Scientist: This site on a bacterial putative phage metallopeptidase domain-containing protein mixes leucines with charged side chains, many of them basic. How does a binder cover the greasy parts while still giving those charges water or a partner?

The target is: MAKLKSQRLEWEKAEDITHSLREILLKLDLPHIDPYRIFCFRTQGSKSRSYARIWSFPKIFQTALNIKPAYVIEVLSRHFDKLDHDSKKKVLIHELLHIPKNFSGALLPHRSRSRHLGKLADKLFKEYKKISNS

The starting design, a helical minibinder of 93 residues, is: GIDELVEELRQLRENLFYDDLNHEEMRRNLERQIELIKEIMKKLKKLKDQEKKKRLKRILRVTAVVMKWFAERNGGFDERLEEVESLLEEIYQ

In silico complex, binder last:
């Protein structure tokens, strides 16, 4: 009973994550991704083992609310905040790769016939590090 | 000019990443990207604006990483992979 009452999801704006995403997008030249339409949060109290999530914004909600496409990226503080600097960047690059070419509010799956997002994120992270050290 | 070449290169990179290209389409895409990178690099040598030069080199480096990943993953691109690796080494200089 006490465990259930103490687990409460709380979200706060994560400006550090916003700053990191903007740096990543600039260095990796991903101009189809609009950093001003990605809203970043840190989640406290999650029991998920994930480091981060990206949330789609379905078109029917965009229409109902008359809002342009957007995305939410949340970092789950329990596990994400323990990562070293490099691992945090790799996780964020991975989440960004879910964003489709048309920035529609939909998400690409982790795998398709021609894509493996995790492996591509690893290669892009290595390039990000080379660019950052230049 | 160079900006139009870079924009065509970005478009091909996006098509390679996001579209489900068959093997022949991927081959044509990679060949055109290699051609564009070579042309852009010739123009970069003459570019006086050092900050623009630095930005364009970043674009070429990221583009080549994506090309290499697709060439390695899909098989049958050994010659294209060698060209991409050579271009990557030249860009890093």
């Amino acid at each position: 009973m006490a465990k259930l009452k103490s687990q409460r999801l709380e979200w706060e704006k994560a400006e550090d994550i916003t700053h990191s995403l903007r740096e990543i997008l600039l260095k990796l030249d991903l101009p189809h991704i609009d950093p001003y339409r990605i809203f970043c949060f840190r989640t406290q109290g999650s029991k998920s083992r994930s480091y981060a999530r990206i949330w789609s914004f379905p078109k029917i909600f965009q229409t109902a609310l008359n809002i342009k496409p957007a995305y939410v990226i949340e970092v789950l503080s329990r596990h994400f905040d323990k990562l070293d600097h490099d691992s945090k960047k790799k996780v964020l690059i991975h989440e960004l790769l879910h964003i489709p070419k048309n920035f529609s509010g939909a998400l690409l799956p982790h795998r398709s016939r021609s894509r493996h997002l995790g492996k591509l994120a690893d290669k892009l992270f290595k390039e990000y590090k080379k660019i950052s050290n230049s | 000019g160079i900006d139009e070449l870079v924009e065509e290169l970005r478009q091909l990179r996006e098509n390679l990443f996001y579209d489900d290209l068959n093997h022949e389409e991927m081959r044509r895409n990679l060949e055109r990207q290699i051609e564009l990178i070579k042309e852009i690099m010739k123009k970069l040598k003459k570019l006086k604006d050092q900050e623009k030069k630095k930005r364009l080199k970043r674009i070429l480096r990221v583009t080549a990483v994506v090309m290499k990943w697709f060439a390695e993953r899909n098989g049958g691109f050994d010659e294209r992979l060698e060209e991409v690796e050579s271009l990557l080494e030249e860009i890093y200089q």

Colleague: We can compare each mutant with the current lead, beginning with that design. Both the structures and the binding changes come from a model's predictions, not from measurement.

Scientist: Take N to G at position 15, in the binder's first helix, where the asparagine hydrogen-bonds to target K101. Would swapping the current lead for this mutant improve predicted binding?

Colleague: No, it is a setback. The model cannot place this mutant reliably, so any reason is an inference, but glycine both removes the bonding amide and tends to loosen a helix.

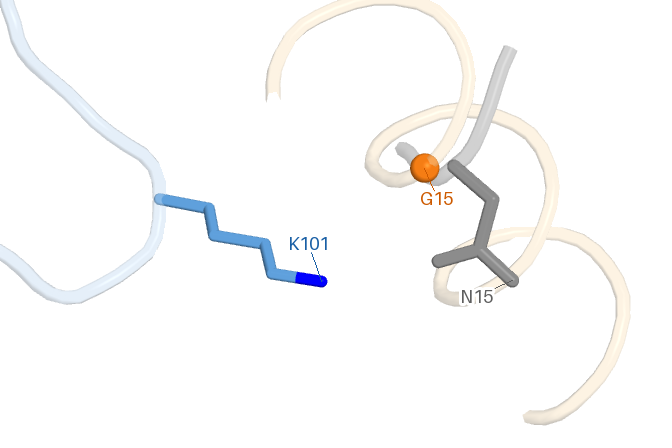
N to G at position 15 beside target K101, with the old side chain in gray, the new one in orange and the target in blue. Here and below, any dashes link polar atoms that lie close in one sampled model; the text goes by what most predictions agree on, which may be fewer bonds.

Scientist: Binder V65, in the third helix, rests against target K123 and E127. What is the predicted consequence of V to E at position 65?

Colleague: Decline, and a large one, with no dependable pose. Valine probably suits the hydrocarbon stems of those side chains, whereas glutamate would bring a negative charge next to E127.

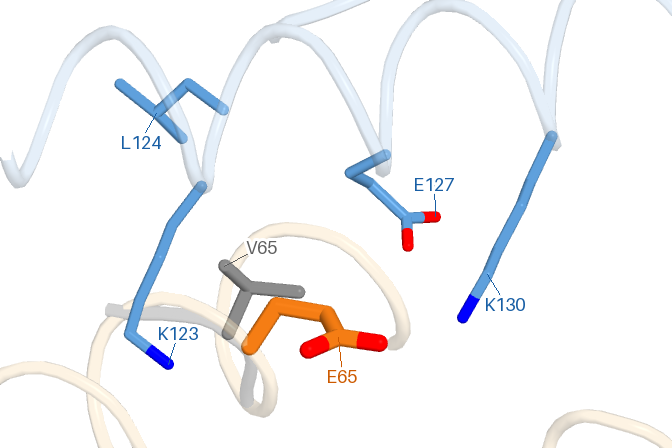
V to E at position 65, overlaid on the lead's pose, with target K123, L124, E127 and K130.

Scientist: On the same helix, R61 lies against target E127 and forms a salt bridge with it. Is R to S at position 61 expected to make a stronger binder or a weaker one?

Colleague: A much weaker one, and its placement is uncertain. Serine is short and uncharged, which suggests that this particular design leans on the arginine's reach or charge.

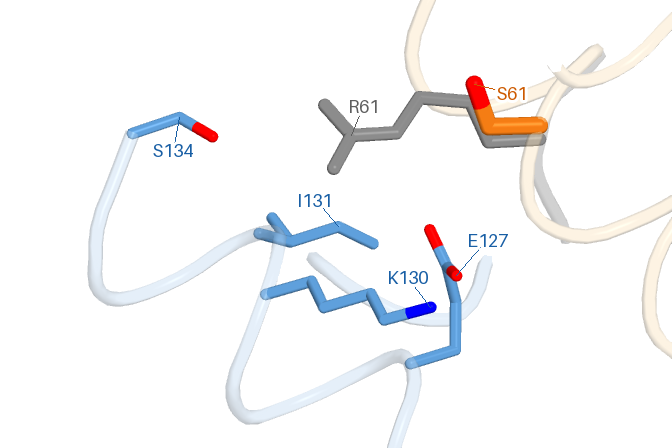
R to S at position 61, overlaid on the lead's pose, with target E127, K130, I131 and S134.

Scientist: Further along that helix, F70 touches target S114. Verdict on F to S at position 70?

Colleague: Strongly detrimental in the prediction, with no trustworthy structure. That modest contact hardly explains so large a drop; the ring may also support the binder's own fold.

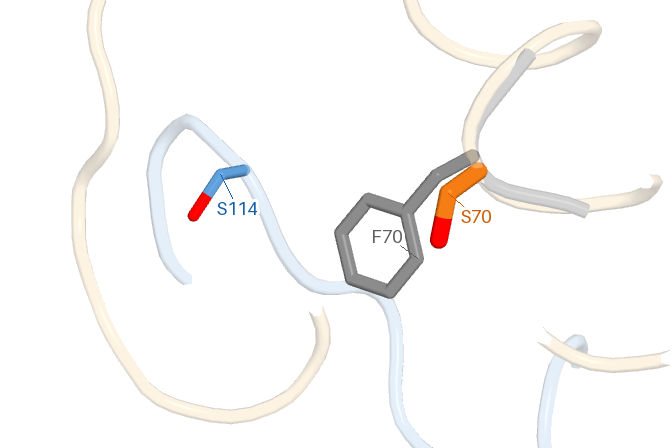
F to S at position 70, overlaid on the lead's pose, with target S114.

Scientist: Now pair V to D at position 65 with F to T at position 70, changing the residues that meet target K123, E127 and S114. True or false: the model favors this over the current lead.

Colleague: False; it heavily disfavors the pair and finds no convincing pose. Neither mutation can be blamed alone, though the result fits the idea that both positions prefer nonpolar side chains.

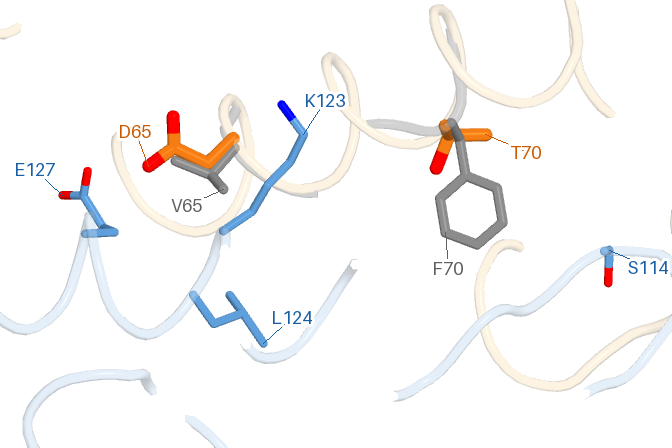
V to D at position 65 and F to T at position 70, overlaid on the lead's pose, with target S114, K123, L124 and E127.

Scientist: In the binder's fourth helix, Y92 hydrogen-bonds to target E127 and leans on both it and K130. Would Y to H at position 92 improve predicted binding?

Colleague: No, it is a step back. The new contacts are unresolved, but the shorter histidine may be unable to reach E127 while also covering K130.

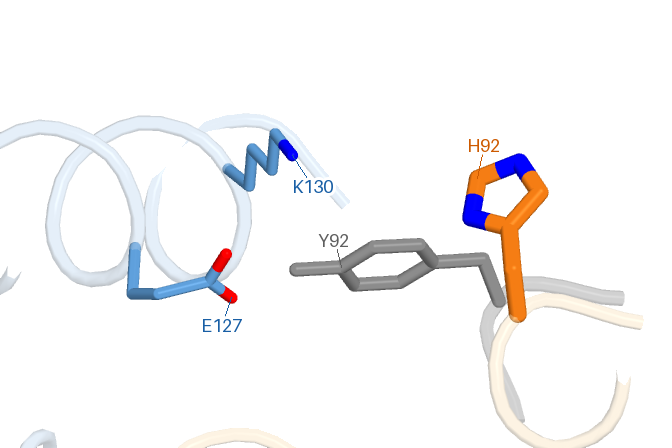
Y to H at position 92, with target E127 and K130.

Scientist: Return to binder N15 and its hydrogen bond to target K101. A verdict on the computed effect of N to D at position 15?

Colleague: Decline. Aspartate beside lysine sounds attractive, and there is no reliable pose to explain the result. Taken with the glycine mutant, it suggests that the neutral amide suits this position.

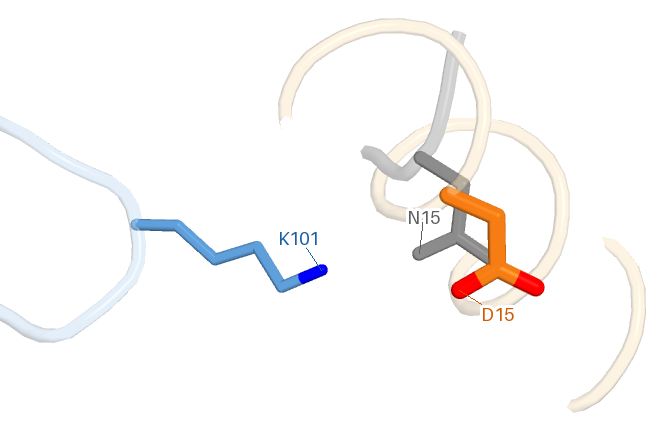
N to D at position 15, overlaid on the lead's pose, with target K101.

Scientist: Binder V62, in the third helix, sits against target L28. With V to L at position 62, is the modelled binding stronger or weaker?

Colleague: Far weaker, and the model settles on no clear arrangement. Both residues are hydrophobic, so shape is the likely issue: the longer leucine may not fit where valine does.

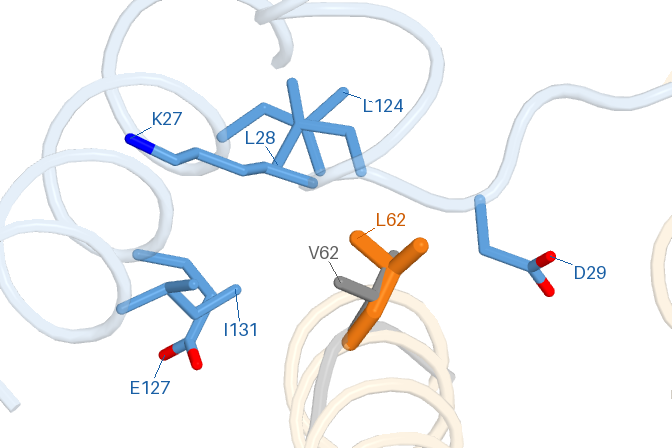
V to L at position 62, overlaid on the lead's pose, with target K27, L28, D29, L124, E127 and I131.

Scientist: Binder R13, in the first helix, salt-bridges to target D29 and hydrogen-bonds to its backbone. Binder D19, in a loop, pairs with target K101. Verdict on R to K at position 13 with D to E at position 19?

Colleague: Predicted to be detrimental, so the starting design remains the current lead. The pose is uncertain. Since both charges are preserved, geometry probably matters, though this mutant cannot show at which position.

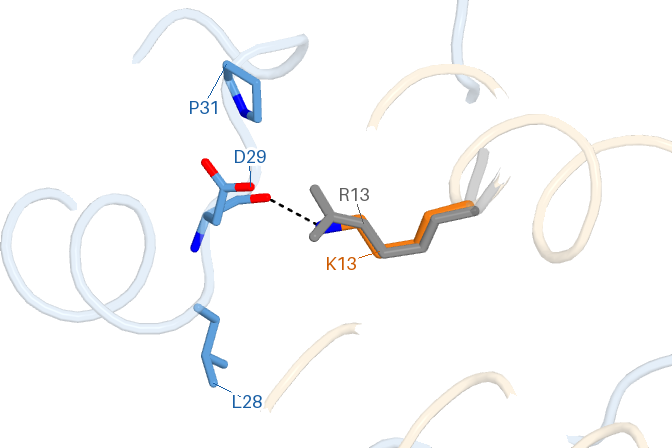
R to K at position 13, with target L28, D29 and P31.

Scientist: Binder R73, in the third helix, sits close to target K119, which is also positive. True or false: R to E at position 73 is expected to favor binding.

Colleague: True, by a large margin, and this becomes the current lead. E73 forms a salt bridge with target K119, and both touches and hydrogen-bonds to target H116. Turning repulsion into attraction is the likely cause.

The binder also shifts. Its Q11 and E14 gain hydrogen bonds to target K101, and its V62 meets target D29, while its N15 lets go of K101 and its F17 leaves target R115.

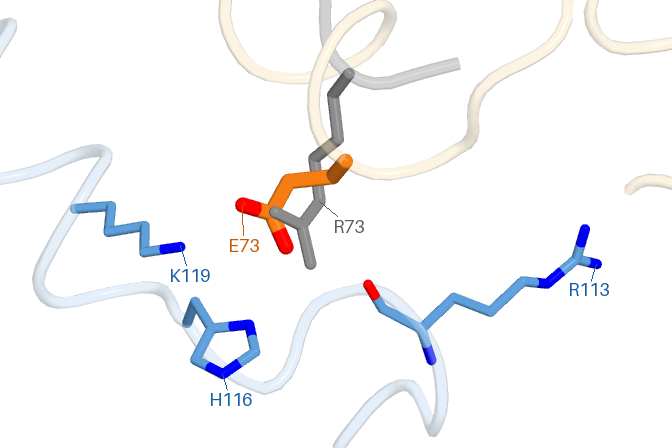
R to E at position 73, with target R113, H116 and K119.

Scientist: In that lead, W69 in the third helix hydrogen-bonds to the backbone of target H116 and lies against L117, K119, L120 and K123. Would W to F at position 69 improve predicted binding?

Colleague: Yes, an improvement, and it is carried forward. F69 gives up the hydrogen bond but nestles against target H116, K119, L120 and K123. Binder N15 regains target K101 and binder Y18 engages target H32, while the contacts just gained by binder Q11, E14 and V62 disappear. The smaller ring may let the whole binder seat more comfortably.

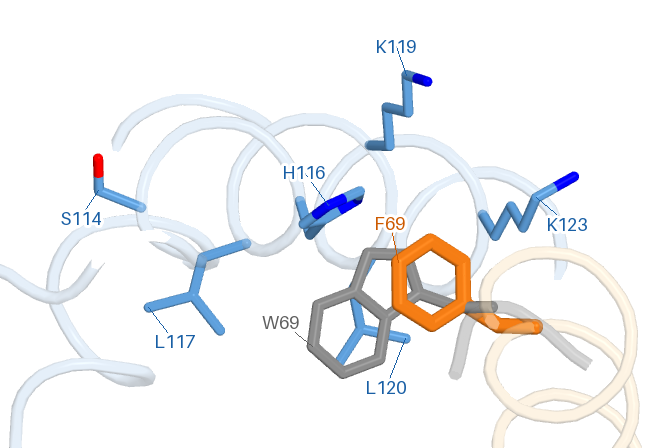
W to F at position 69, with target S114, H116, L117, K119, L120 and K123.

Scientist: Binder R61 still lies against target E127 and salt-bridges to it. What is predicted for R to S at position 61 on this lead?

Colleague: Improvement, so it joins the current lead. S61 hydrogen-bonds to target E127, which alone does not explain the gain. The same mutation is very damaging in the starting design; perhaps, with E73 and F69 securing the helix, the binder no longer depends on the long, flexible arginine. A mutation's effect can reverse with its background.

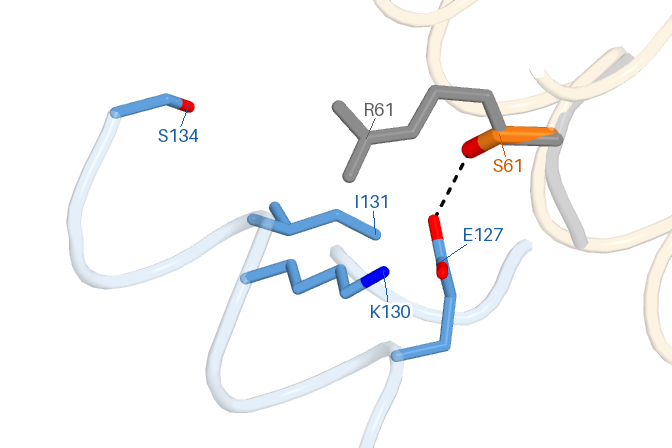
R to S at position 61, with target E127, K130, I131 and S134.

Scientist: In the binder's first helix, F17 contacts target L97, L108, L117 and L120. Its neighbor Y18 touches target H32, P100, K101 and L108, and hydrogen-bonds to H32 and the I99 backbone. True or false: F to Y at position 17 with Y to E at position 18 favors modelled binding.

Colleague: False; predicted binding is about the same, and the lead stands. Y17 keeps the leucine contacts, hydrogen-bonds to the target's L97 backbone and engages target R115. E18 loses target H32 and I99 but bonds to the K101 backbone. Binder E14 and D20 also pick up target K101 and S114, respectively, so gains may offset losses.

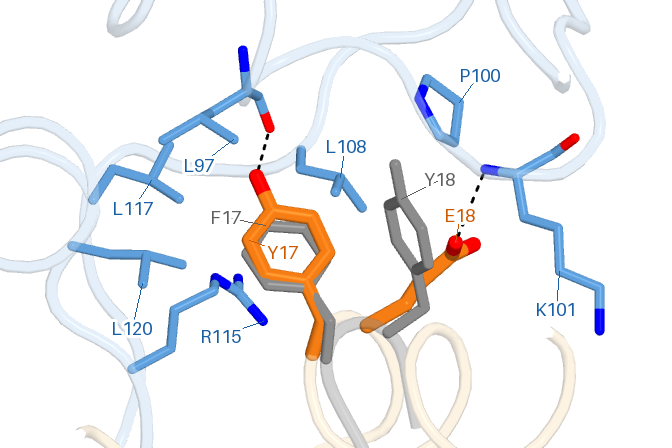
F to Y at position 17 and Y to E at position 18, with target L97, P100, K101, L108, R115, L117 and L120.

Scientist: Binder R13 still holds target D29 by side chain and backbone. Does R to K at position 13, on its own, give a stronger or a weaker predicted binder?

Colleague: A weaker one, so arginine stays. K13 makes the same kinds of bonds, and binder E14 even gains contact with target K101, so the contacts do not explain it. Arginine's broad guanidinium group may simply hold D29 with better geometry.

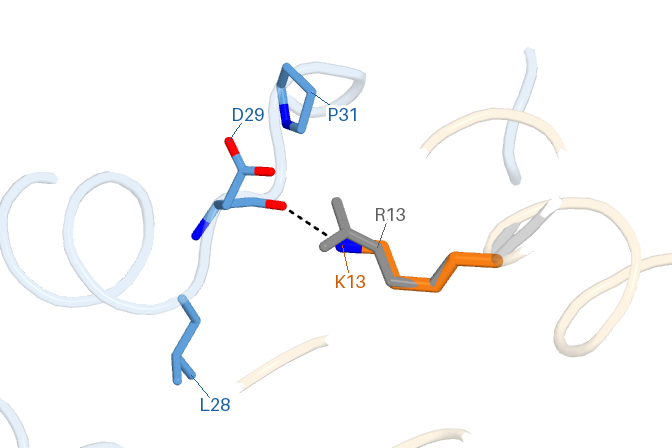
R to K at position 13, with target L28, D29 and P31.

Scientist: Binder F69 rests on target H116, K119, L120 and K123. Verdict on F to H at position 69?

Colleague: Neutral in the prediction, so phenylalanine stays. H69 still touches target K119, L120 and K123, and hydrogen-bonds to K123 and the R115 backbone. Binder E73 adds a salt bridge to K123 as well. These bonds may only repay the cost of taking polar groups out of water, leaving ring size as the likelier concern here.

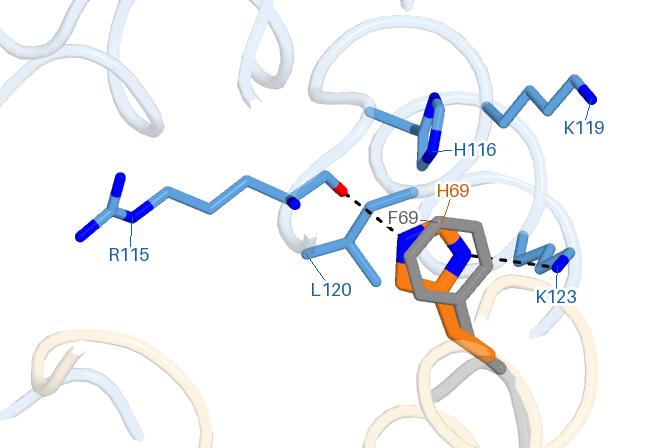
F to H at position 69, with target R115, H116, K119, L120 and K123.

Scientist: In the binder's first helix, E14 only grazes target H32 and K101, while F17 meets target L97, L108, L117 and L120. Would E to L at position 14 with F to I at position 17 improve predicted binding?

Colleague: Yes, an improvement, and both are kept. L14 settles against target H32 and K101. I17 retains only L120 among those leucines, but its backbone hydrogen-bonds to target R113, and binder Y18 gains a bond to the target's L97 backbone. Leucine may offer a better surface for the histidine ring and lysine stem, but neither mutation can take the credit alone.

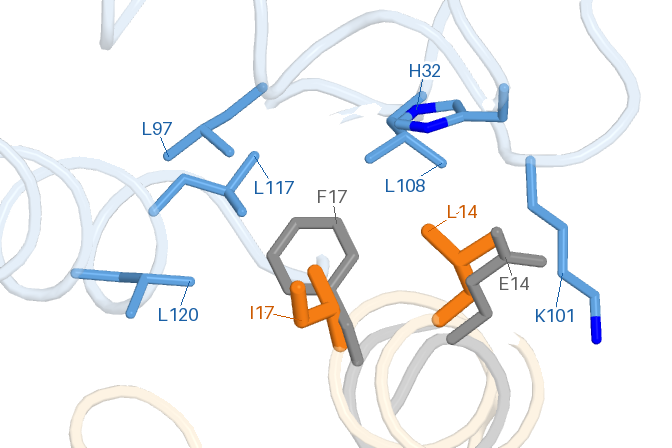
E to L at position 14 and F to I at position 17, with target H32, L97, K101, L108, L117 and L120.

Scientist: Which design ranks best overall?

Colleague: That one, carrying L14, I17, S61, F69 and E73. It is predicted to bind far better than the start, and its interface is modelled with confidence.

Its sequence is: GIDELVEELRQLRLNLIYDDLNHEEMRRNLERQIELIKEIMKKLKKLKDQEKKKRLKRILSVTAVVMKFFAEENGGFDERLEEVESLLEEIYQ

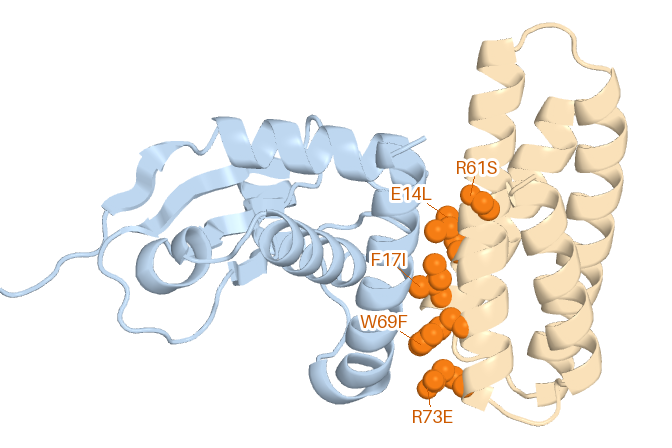
The whole final complex, with the target in pale blue, the binder in pale orange and the side chains that differ from the start as orange spheres.

Scientist: So what does this target want from a binder?

Colleague: On the binder's third helix, the predictions favor an acid at position 73 facing target K119, and a single aromatic ring at 69 against target L120 and the nearby lysines. They favor valines at 62 and 65 and phenylalanine at 70. Serine at 61, facing target E127, is preferred only in the background with E73 and F69.

Elsewhere on the binder, they favor arginine at 13 for target D29, asparagine at 15 for target K101, and tyrosine at 92 for target E127 and K130. Aliphatic residues at 14 and 17 do well as a pair, covering target H32, K101 and L120.

They argue against a positive charge at binder position 73, an acid at 65, extra bulk at 62 and a small polar residue at 70. Even on this charged surface, the model prefers to keep well-fitting nonpolar side chains against the target's leucines and side-chain stems, with opposite charges placed where they can reach the tips.